The target is a B12-binding domain-containing protein.

Target sequence: MAKKIKVLLAKLGLDVHNRGIITVAKELGDAGMEIVYIGNSLPREIVQTAIQENVDVIGVSSLGGAHLTLGKPLIDVARQEELTDSVAFVIGGVFPPDDAVRLKEIGFDAVFTPGATRDEIVHAIQGLVEKKTH

Starting minibinder sequence: SLSVEEIRRRSDILEREVNLAISALVAKEKLEEARELLVAVREAEAEDLDEKEELIGQIEQHIDFAKRLVIMQEEAEAAAQ

Predicted complex (target, then binder):
Amino acid sequence: MAKKIKVLLAKLGLDVHNRGIITVAKELGDAGMEIVYIGNSLPREIVQTAIQENVDVIGVSSLGGAHLTLGKPLIDVARQEELTDSVAFVIGGVFPPDDAVRLKEIGFDAVFTPGATRDEIVHAIQGLVEKKTH
Amino acid sequence: SLSVEEIRRRSDILEREVNLAISALVAKEKLEEARELLVAVREAEAEDLDEKEELIGQIEQHIDFAKRLVIMQEEAEAAAQ
């Protein structure tokens, strides 16, 4: 039996509108992934939950403009907890193109725009988990 | 006396400002603004009661998050001392 990928989905910061992240949760679940969802979250809260749940992926949504301001602390805390070699980090949202480059430089393994399809997200996550698994 | 529409506009601005609060002082200011909006929306006359209840819930989320943000900022500032 193939190992189920376990994904933590969180809203990075405060965002009261969340149809997109709920849709992603359903799409990943339909693809056979196990989903842990937490709502509006701060970096340390996200990392702590990821450790408690022993996840393979941390996926965050940022629509409120705090993707760099909170994204860097998220990766920094995860690095301090030694998660960055074993856990894949993905972020989705609406960003200026230059910010997608900066998010990658901070340490996110993938950056998704609103136009990303289900298959694109699923296949990217599967590939990232394979790369991180040794 | 603020309309639900005006309170929603202020709430949307506040949501963005909470996300950008870089200090405990600013986070506390935004928390207080959120509390004032909660009072205002509860007192507002509304034709659409579902819209009013939705807005109340959103502002309550702002308050809950801002409280946690204040604690995080206070801890970060104390550690830097």

All structures and binding outcomes described here are computational predictions, not measurements.

With R68K, the binder is predicted to hold the target less tightly than the starting design does. Binder R68, on helix 3, lies against target E45, forms a salt bridge with it, and donates a hydrogen bond to the backbone of target N40. The lysine mutant cannot be placed reliably, so its contacts are unknown. Lysine keeps the positive charge but lacks the broad, flat guanidinium group, which probably lets arginine reach a carboxylate and a backbone carbonyl at once. The starting design remains the current lead.

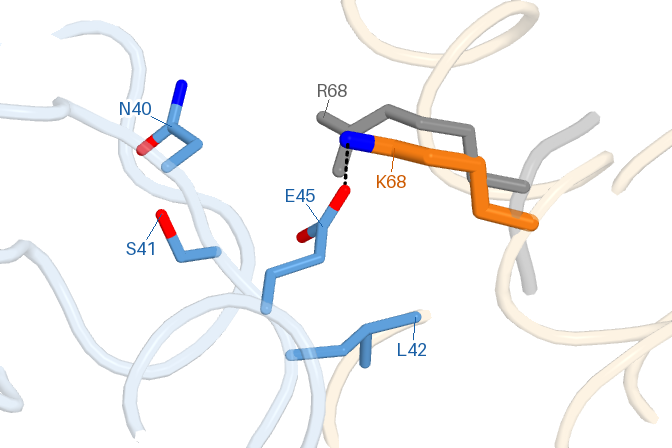
The R68K swap beside target N40, S41, L42 and E45, with the old side chain in gray, the new one in orange and the target's residues in blue. The close-ups each come from a single predicted structure, whose polar contacts are dashed; only those that persist from model to model count as bonds in the text.

The double swap H62A/F65Y, also on helix 3, greatly strengthens predicted binding to the target. Both positions keep their partners: binder A62 rests on target L14 as the histidine did, and binder Y65 covers target G13, L14, N40, S41 and L42 as the phenylalanine did. Elsewhere, binder N19 now reaches target L70 and binder L69 meets target L42, while binder Q61 draws away from target V16. A small alanine may let the helix settle more comfortably against the target's loops, and tyrosine adds a polar hydroxyl without giving up the ring. Because the swaps arrive together, neither can be given the credit alone. Both are carried forward in the new lead.

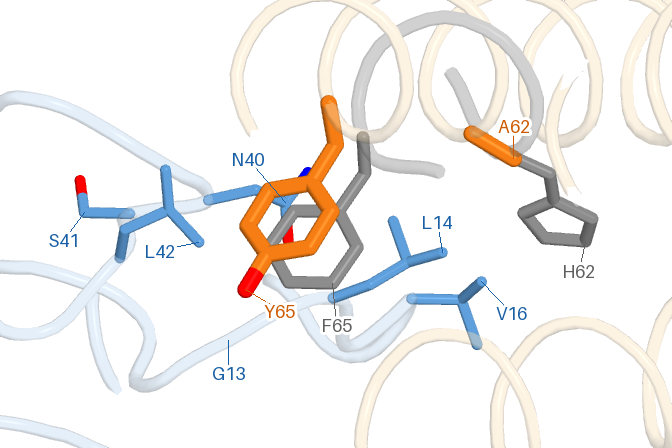
The H62A/F65Y swaps with target G13, L14, V16, N40, S41 and L42.

The L69F mutant's computed affinity is lower than that of the current lead. Binder position 69, one helical turn beyond Y65, touches target L42 with either side chain. With phenylalanine, however, binder N19 loses target L70 and binder A62 loses target L14. The larger, more rigid ring plausibly props this end of helix 3 away from the target and disturbs the fit further along. L69 is retained.

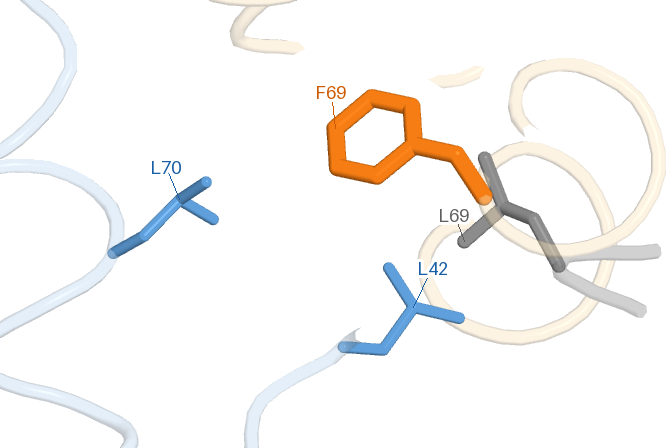
The L69F swap with target L42 and L70.

If the binder undergoes E15D, its complex with the target is expected to form about as readily as before. In the current lead, binder E15 on helix 1 lies against target L14 and D15, with its negative charge near that of the target aspartate. The shorter replacement touches only target L14 and no longer brings like charges together. Reduced repulsion may roughly offset reduced packing, and the swap is not adopted.

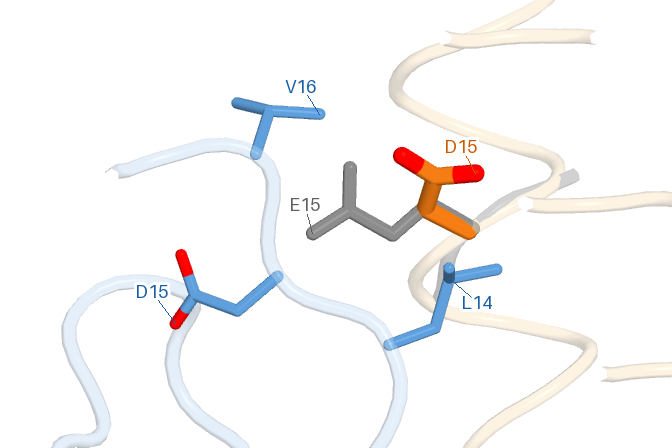
The binder's E15D swap with target L14, D15 and V16.

The Y65V change badly hurts modelled binding. The ring of binder Y65 spans two loops of the target, one bearing G13 and L14 and the other N40, S41 and L42. No dependable bound arrangement emerges for the mutant, so the explanation rests on chemistry. Valine is probably too short to bridge these loops, and its branching next to the backbone also makes it a relatively poor helix former. The current lead keeps Y65.

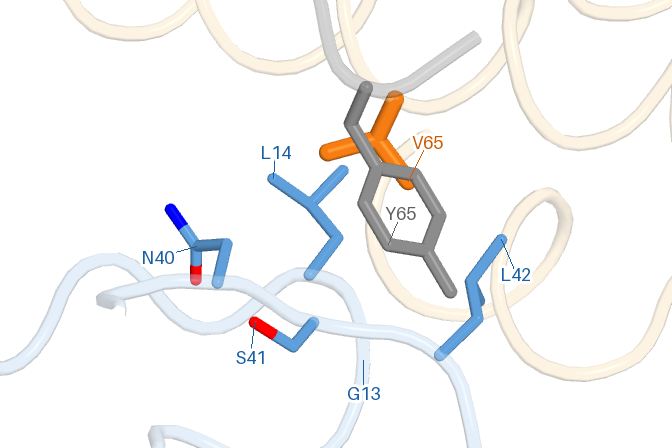
The Y65V swap with target G13, L14, N40, S41 and L42.

With Y65L, the binder is predicted to bind far less tightly than the current lead. Leucine is longer than valine and well suited to a helix, yet its position on the target is likewise unresolved, and none of the tyrosine's contacts can be confirmed for it. Taken together, the aliphatic mutants suggest that hydrophobicity is not sufficient here. The surface between target L14 and L42 seems to call for the reach and flat face of an aromatic ring, and Y65 again stays.

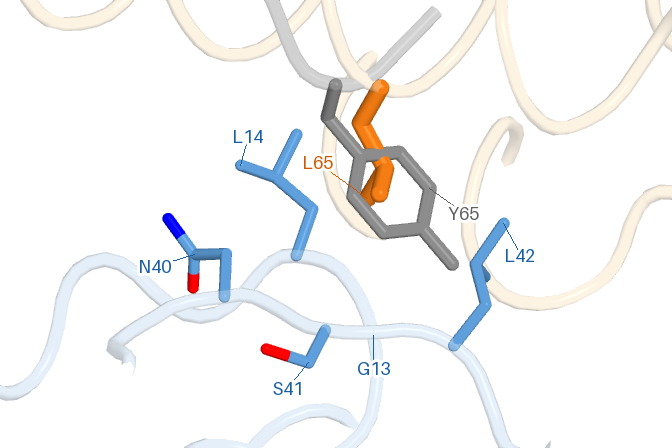
The Y65L swap among target G13, L14, N40, S41 and L42.

E15R/Y65F sharply weakens computed binding to the target. On helix 1, binder R15 lies against target L14 and V16, whereas the glutamate touched target L14 and D15. The charge reversal removes the like-charge pairing but yields no salt bridge with target D15. On helix 3, binder F65 covers the same residues as the tyrosine. Binder M72 gains a contact with target E45, but binder Q61 loses its hydrogen bond to target N40 and binder A62 parts from target L14. The bulky arginine, the missing hydroxyl or both could lie behind this rearrangement, and neither swap is kept.

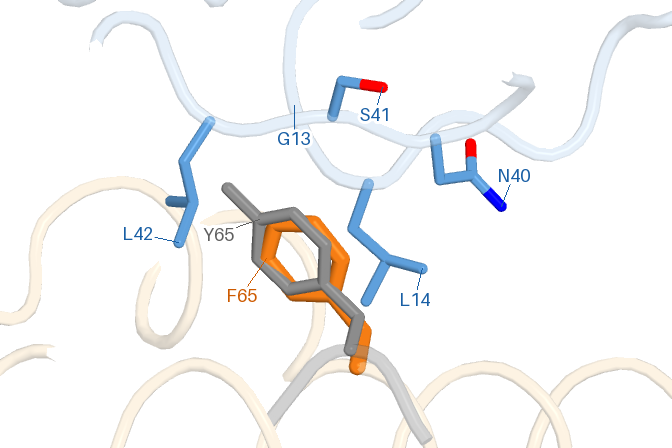
The Y65F swap of the E15R/Y65F mutant, with target G13, L14, N40, S41 and L42.

The predicted affinity of the L20E mutant is about the same as that of the current lead. Binder L20, on helix 1, leans on T69 in a helix of the target, while the glutamate finds no lasting partner. That a hydrophobic side chain can be exchanged for a charged one with so little effect suggests that this contact is peripheral and that the glutamate can face the solvent. The current lead is unchanged.

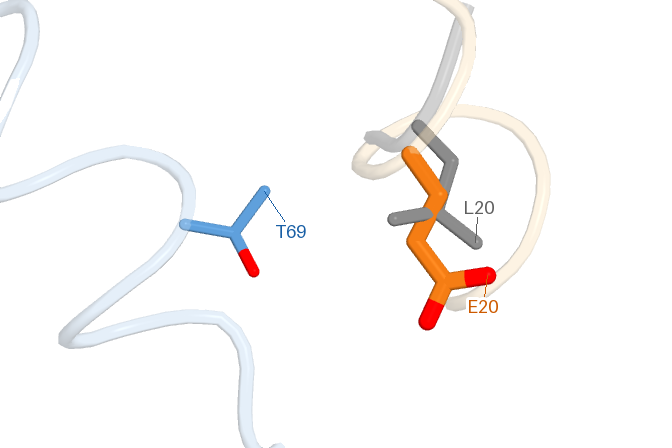
The L20E swap with target T69.

If the binder undergoes R68Y, the complex is expected to form much less readily. Tyrosine has no positive charge with which to reproduce the arginine's salt bridge to target E45, and its stiff ring may be unable to reach the backbone of target N40 in the same way. This is an inference, since the mutant's binding geometry is uncertain. With neither lysine nor tyrosine an adequate substitute, the site appears to favor arginine's combination of charge, length and hydrogen-bond donors, and R68 is kept.

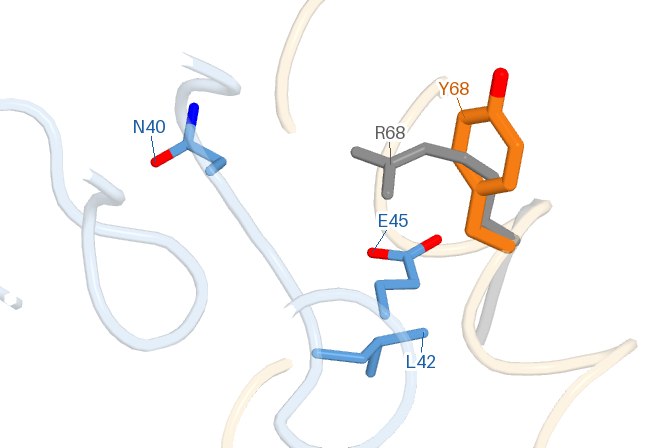
The R68Y mutant superimposed on the current lead's pose, with target N40, L42 and E45.

The I22T change helps predicted binding. Binder position 22 lies in a loop, and neither isoleucine nor threonine makes a persistent contact with the target, so the contacts do not explain the gain. A smaller, more polar side chain might suit the loop's conformation or its exposure to water, although this is conjecture. The mutant becomes the current lead, carrying I22T together with H62A/F65Y.

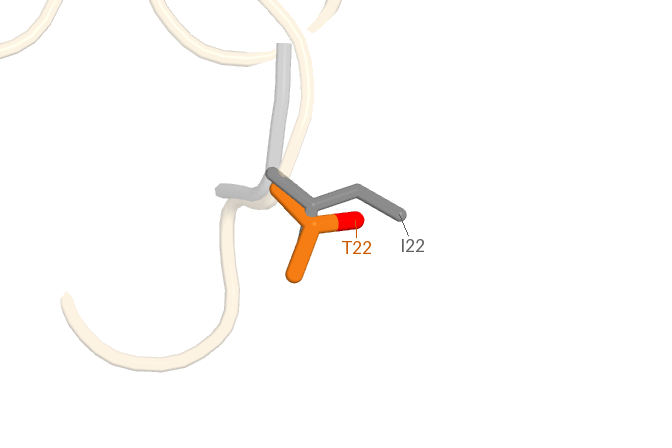
The I22T swap, with no target residue near enough to be drawn.

With V18N, the modelled binder holds the target much less tightly. Binder V18, on helix 1, sits against target L14, and the asparagine still touches that residue. It does so, however, with a polar amide that a leucine side chain cannot supply with hydrogen bonds, which probably makes burial costly. The effect extends to helix 3, where binder Y65 loses target S41 and binder L69 loses target L42. The current lead retains V18.

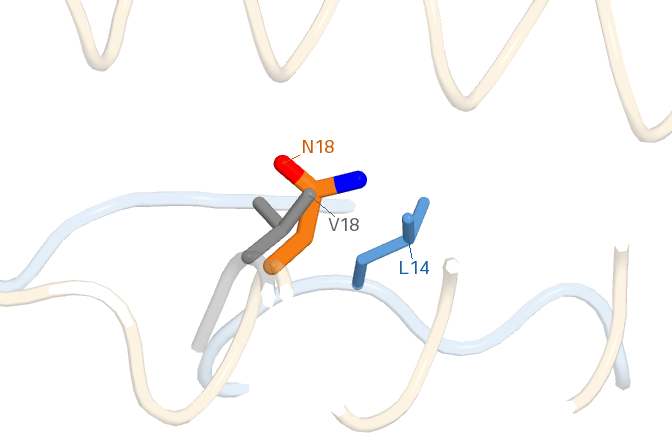
The V18N swap with target L14.

A62F greatly weakens predicted binding to the target. Like the alanine it replaces, binder F62 rests on target L14, but the surrounding contacts shift. On helix 1, binder E15 gains a hydrogen bond to the backbone of target V16 and binder L20 reaches target A66. On helix 3, binder Q61 loses its hydrogen bond to target N40 and binder Y65 loses target S41. The ring may act as a wedge in a space suited to a methyl group, tilting the binder at a cost that the new contacts do not repay. A62 stays.

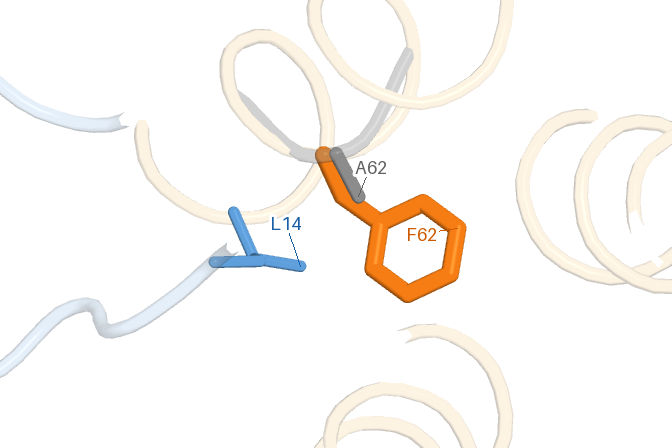
The A62F swap with target L14.

Compared with the current lead, the Q58A mutant has a higher computed affinity. Binder position 58, on helix 3, touches target V16 both before and after the swap. With the side chain trimmed, binder E15 and Q61 also close onto target V16, and binder E15 forms a hydrogen bond to its backbone. Alanine seems to offer the valine a compact nonpolar surface while leaving room for these neighbours to approach. Q58A joins the earlier swaps in the current lead.

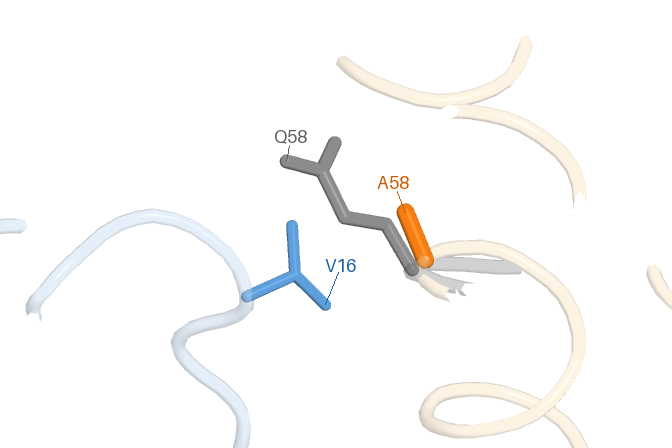
The Q58A swap with target V16.

If the binder undergoes N19F, its complex is predicted to form far less readily. Binder N19, on helix 1, both lies against target L14 and makes a hydrogen bond to its backbone. Phenylalanine cannot make that bond and needs considerably more room. The mutant has no trustworthy placement on the target, but a reasonable inference is that the small amide helps fix helix 1 against the target loop in a way that added hydrophobic surface cannot. N19 is retained.

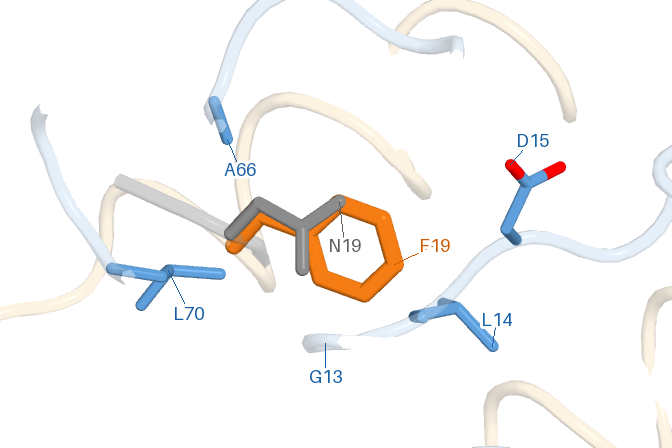
The N19F mutant superimposed on the current lead's pose, with target G13, L14, D15, A66 and L70.

The A58K change severely hurts computed binding. The lysine still touches target V16, but the contacts that accompanied alanine disappear: binder E15 and Q61 both leave that valine, and the hydrogen bond from binder E15 to its backbone breaks. Glutamine and lysine thus point to the same interpretation, that a long side chain here crowds out its neighbours. Lysine may pay a further penalty for bringing a charge close to a nonpolar residue. The current lead keeps A58.

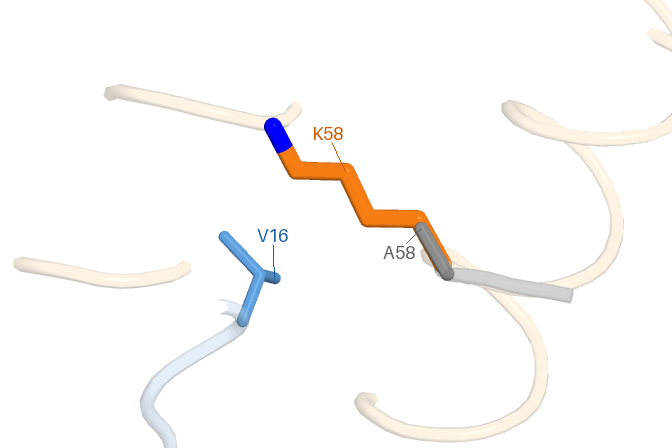
The A58K swap with target V16.

With L69V, the binder is expected to bind the target much less tightly. Binder L69 rests against target L42, whereas the shorter valine only grazes it, and the hydrogen bond between binder E15 and the backbone of target V16 is also lost. Valine's lower helix propensity may contribute. Since the larger phenylalanine also fares worse than leucine, this position seems to need a close match in size and shape, and L69 stays.

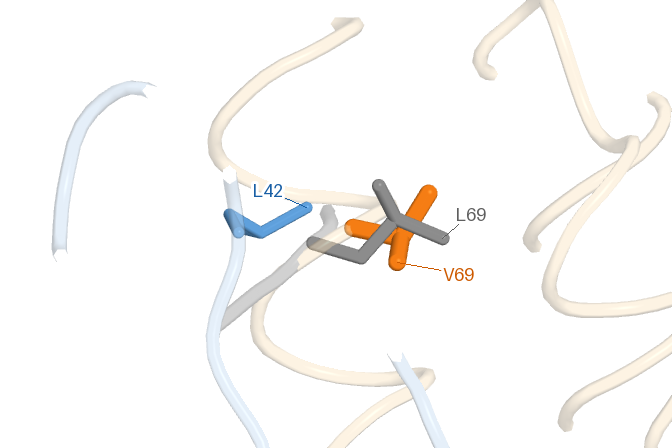
The L69V swap with target L42.

E15N markedly weakens predicted binding, leaving the mutant far behind the current lead. Binder E15 now lies against target L14 and V16 and makes a hydrogen bond to the backbone of the latter, despite the nearby charge of target D15. Asparagine removes that repulsion but keeps only the contact with target L14. Binder Q61 also loses target V16, although binder A62 regains target L14. The shorter side chain probably cannot reach the backbone. The similarly short aspartate may have been tolerated because the lead at that stage had no such bond to lose, though a role for the charge cannot be excluded. E15 is kept.

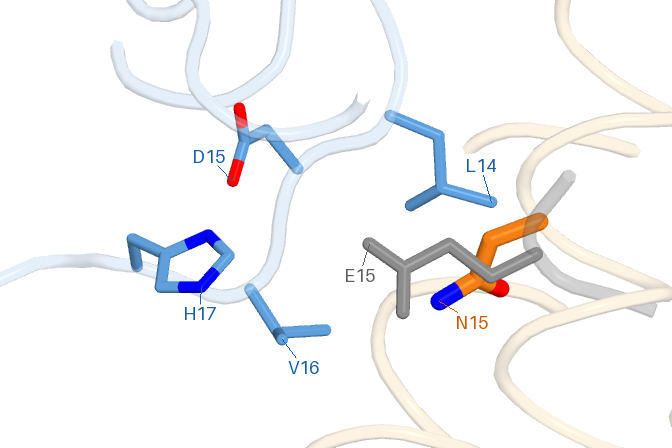
The binder's E15N swap with target L14, D15, V16 and H17.

The best design overall is I22T/Q58A/H62A/F65Y, which has a confidently modelled interface and is predicted to bind far better than the starting design.

Its sequence is: SLSVEEIRRRSDILEREVNLATSALVAKEKLEEARELLVAVREAEAEDLDEKEELIGAIEQAIDYAKRLVIMQEEAEAAAQ

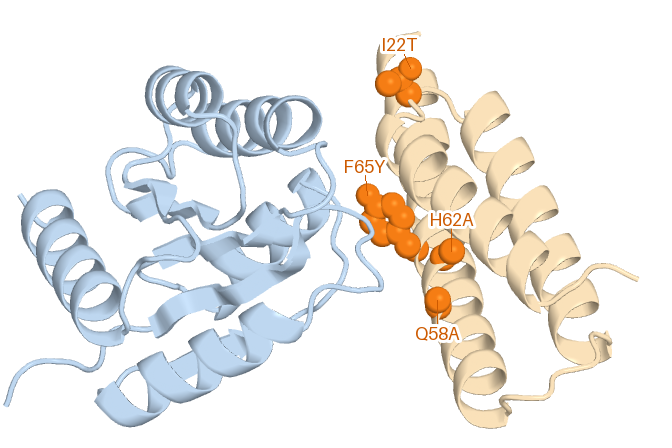
The whole final complex, with the target in pale blue, the binder in pale orange and the side chains changed by I22T/Q58A/H62A/F65Y as orange spheres.

The predictions favor a binder that uses helices 1 and 3 to engage the target loops around L14 and V16 and from N40 to L42. On helix 3, binder position 65 needs an aromatic ring to span these loops, with tyrosine in the best design. Binder R68 pairs with target E45 and the backbone of target N40, while binder L69 fits target L42 better than a larger or smaller side chain. Binder Q61, at target V16 and N40, and binder M72, at target L42, complete this face, although neither is varied. Alanine is favored at binder positions 58 and 62, apparently because it allows a close approach.

On helix 1 of the binder, the predictions favor a nonpolar V18 against target L14, flanked by E15 and N19, whose polar groups reach the target backbone. Binder position 20 tolerates glutamate, and threonine is preferred to isoleucine at loop position 22 for reasons the contacts do not reveal. The changes to avoid in the binder are long or bulky side chains at 58 and 62, aliphatic replacements at 65, a polar amide at 18, a change of size at 69, and swaps at 15, 19 or 68 that give up a hydrogen bond to the target backbone, even when they relieve a like-charge pairing.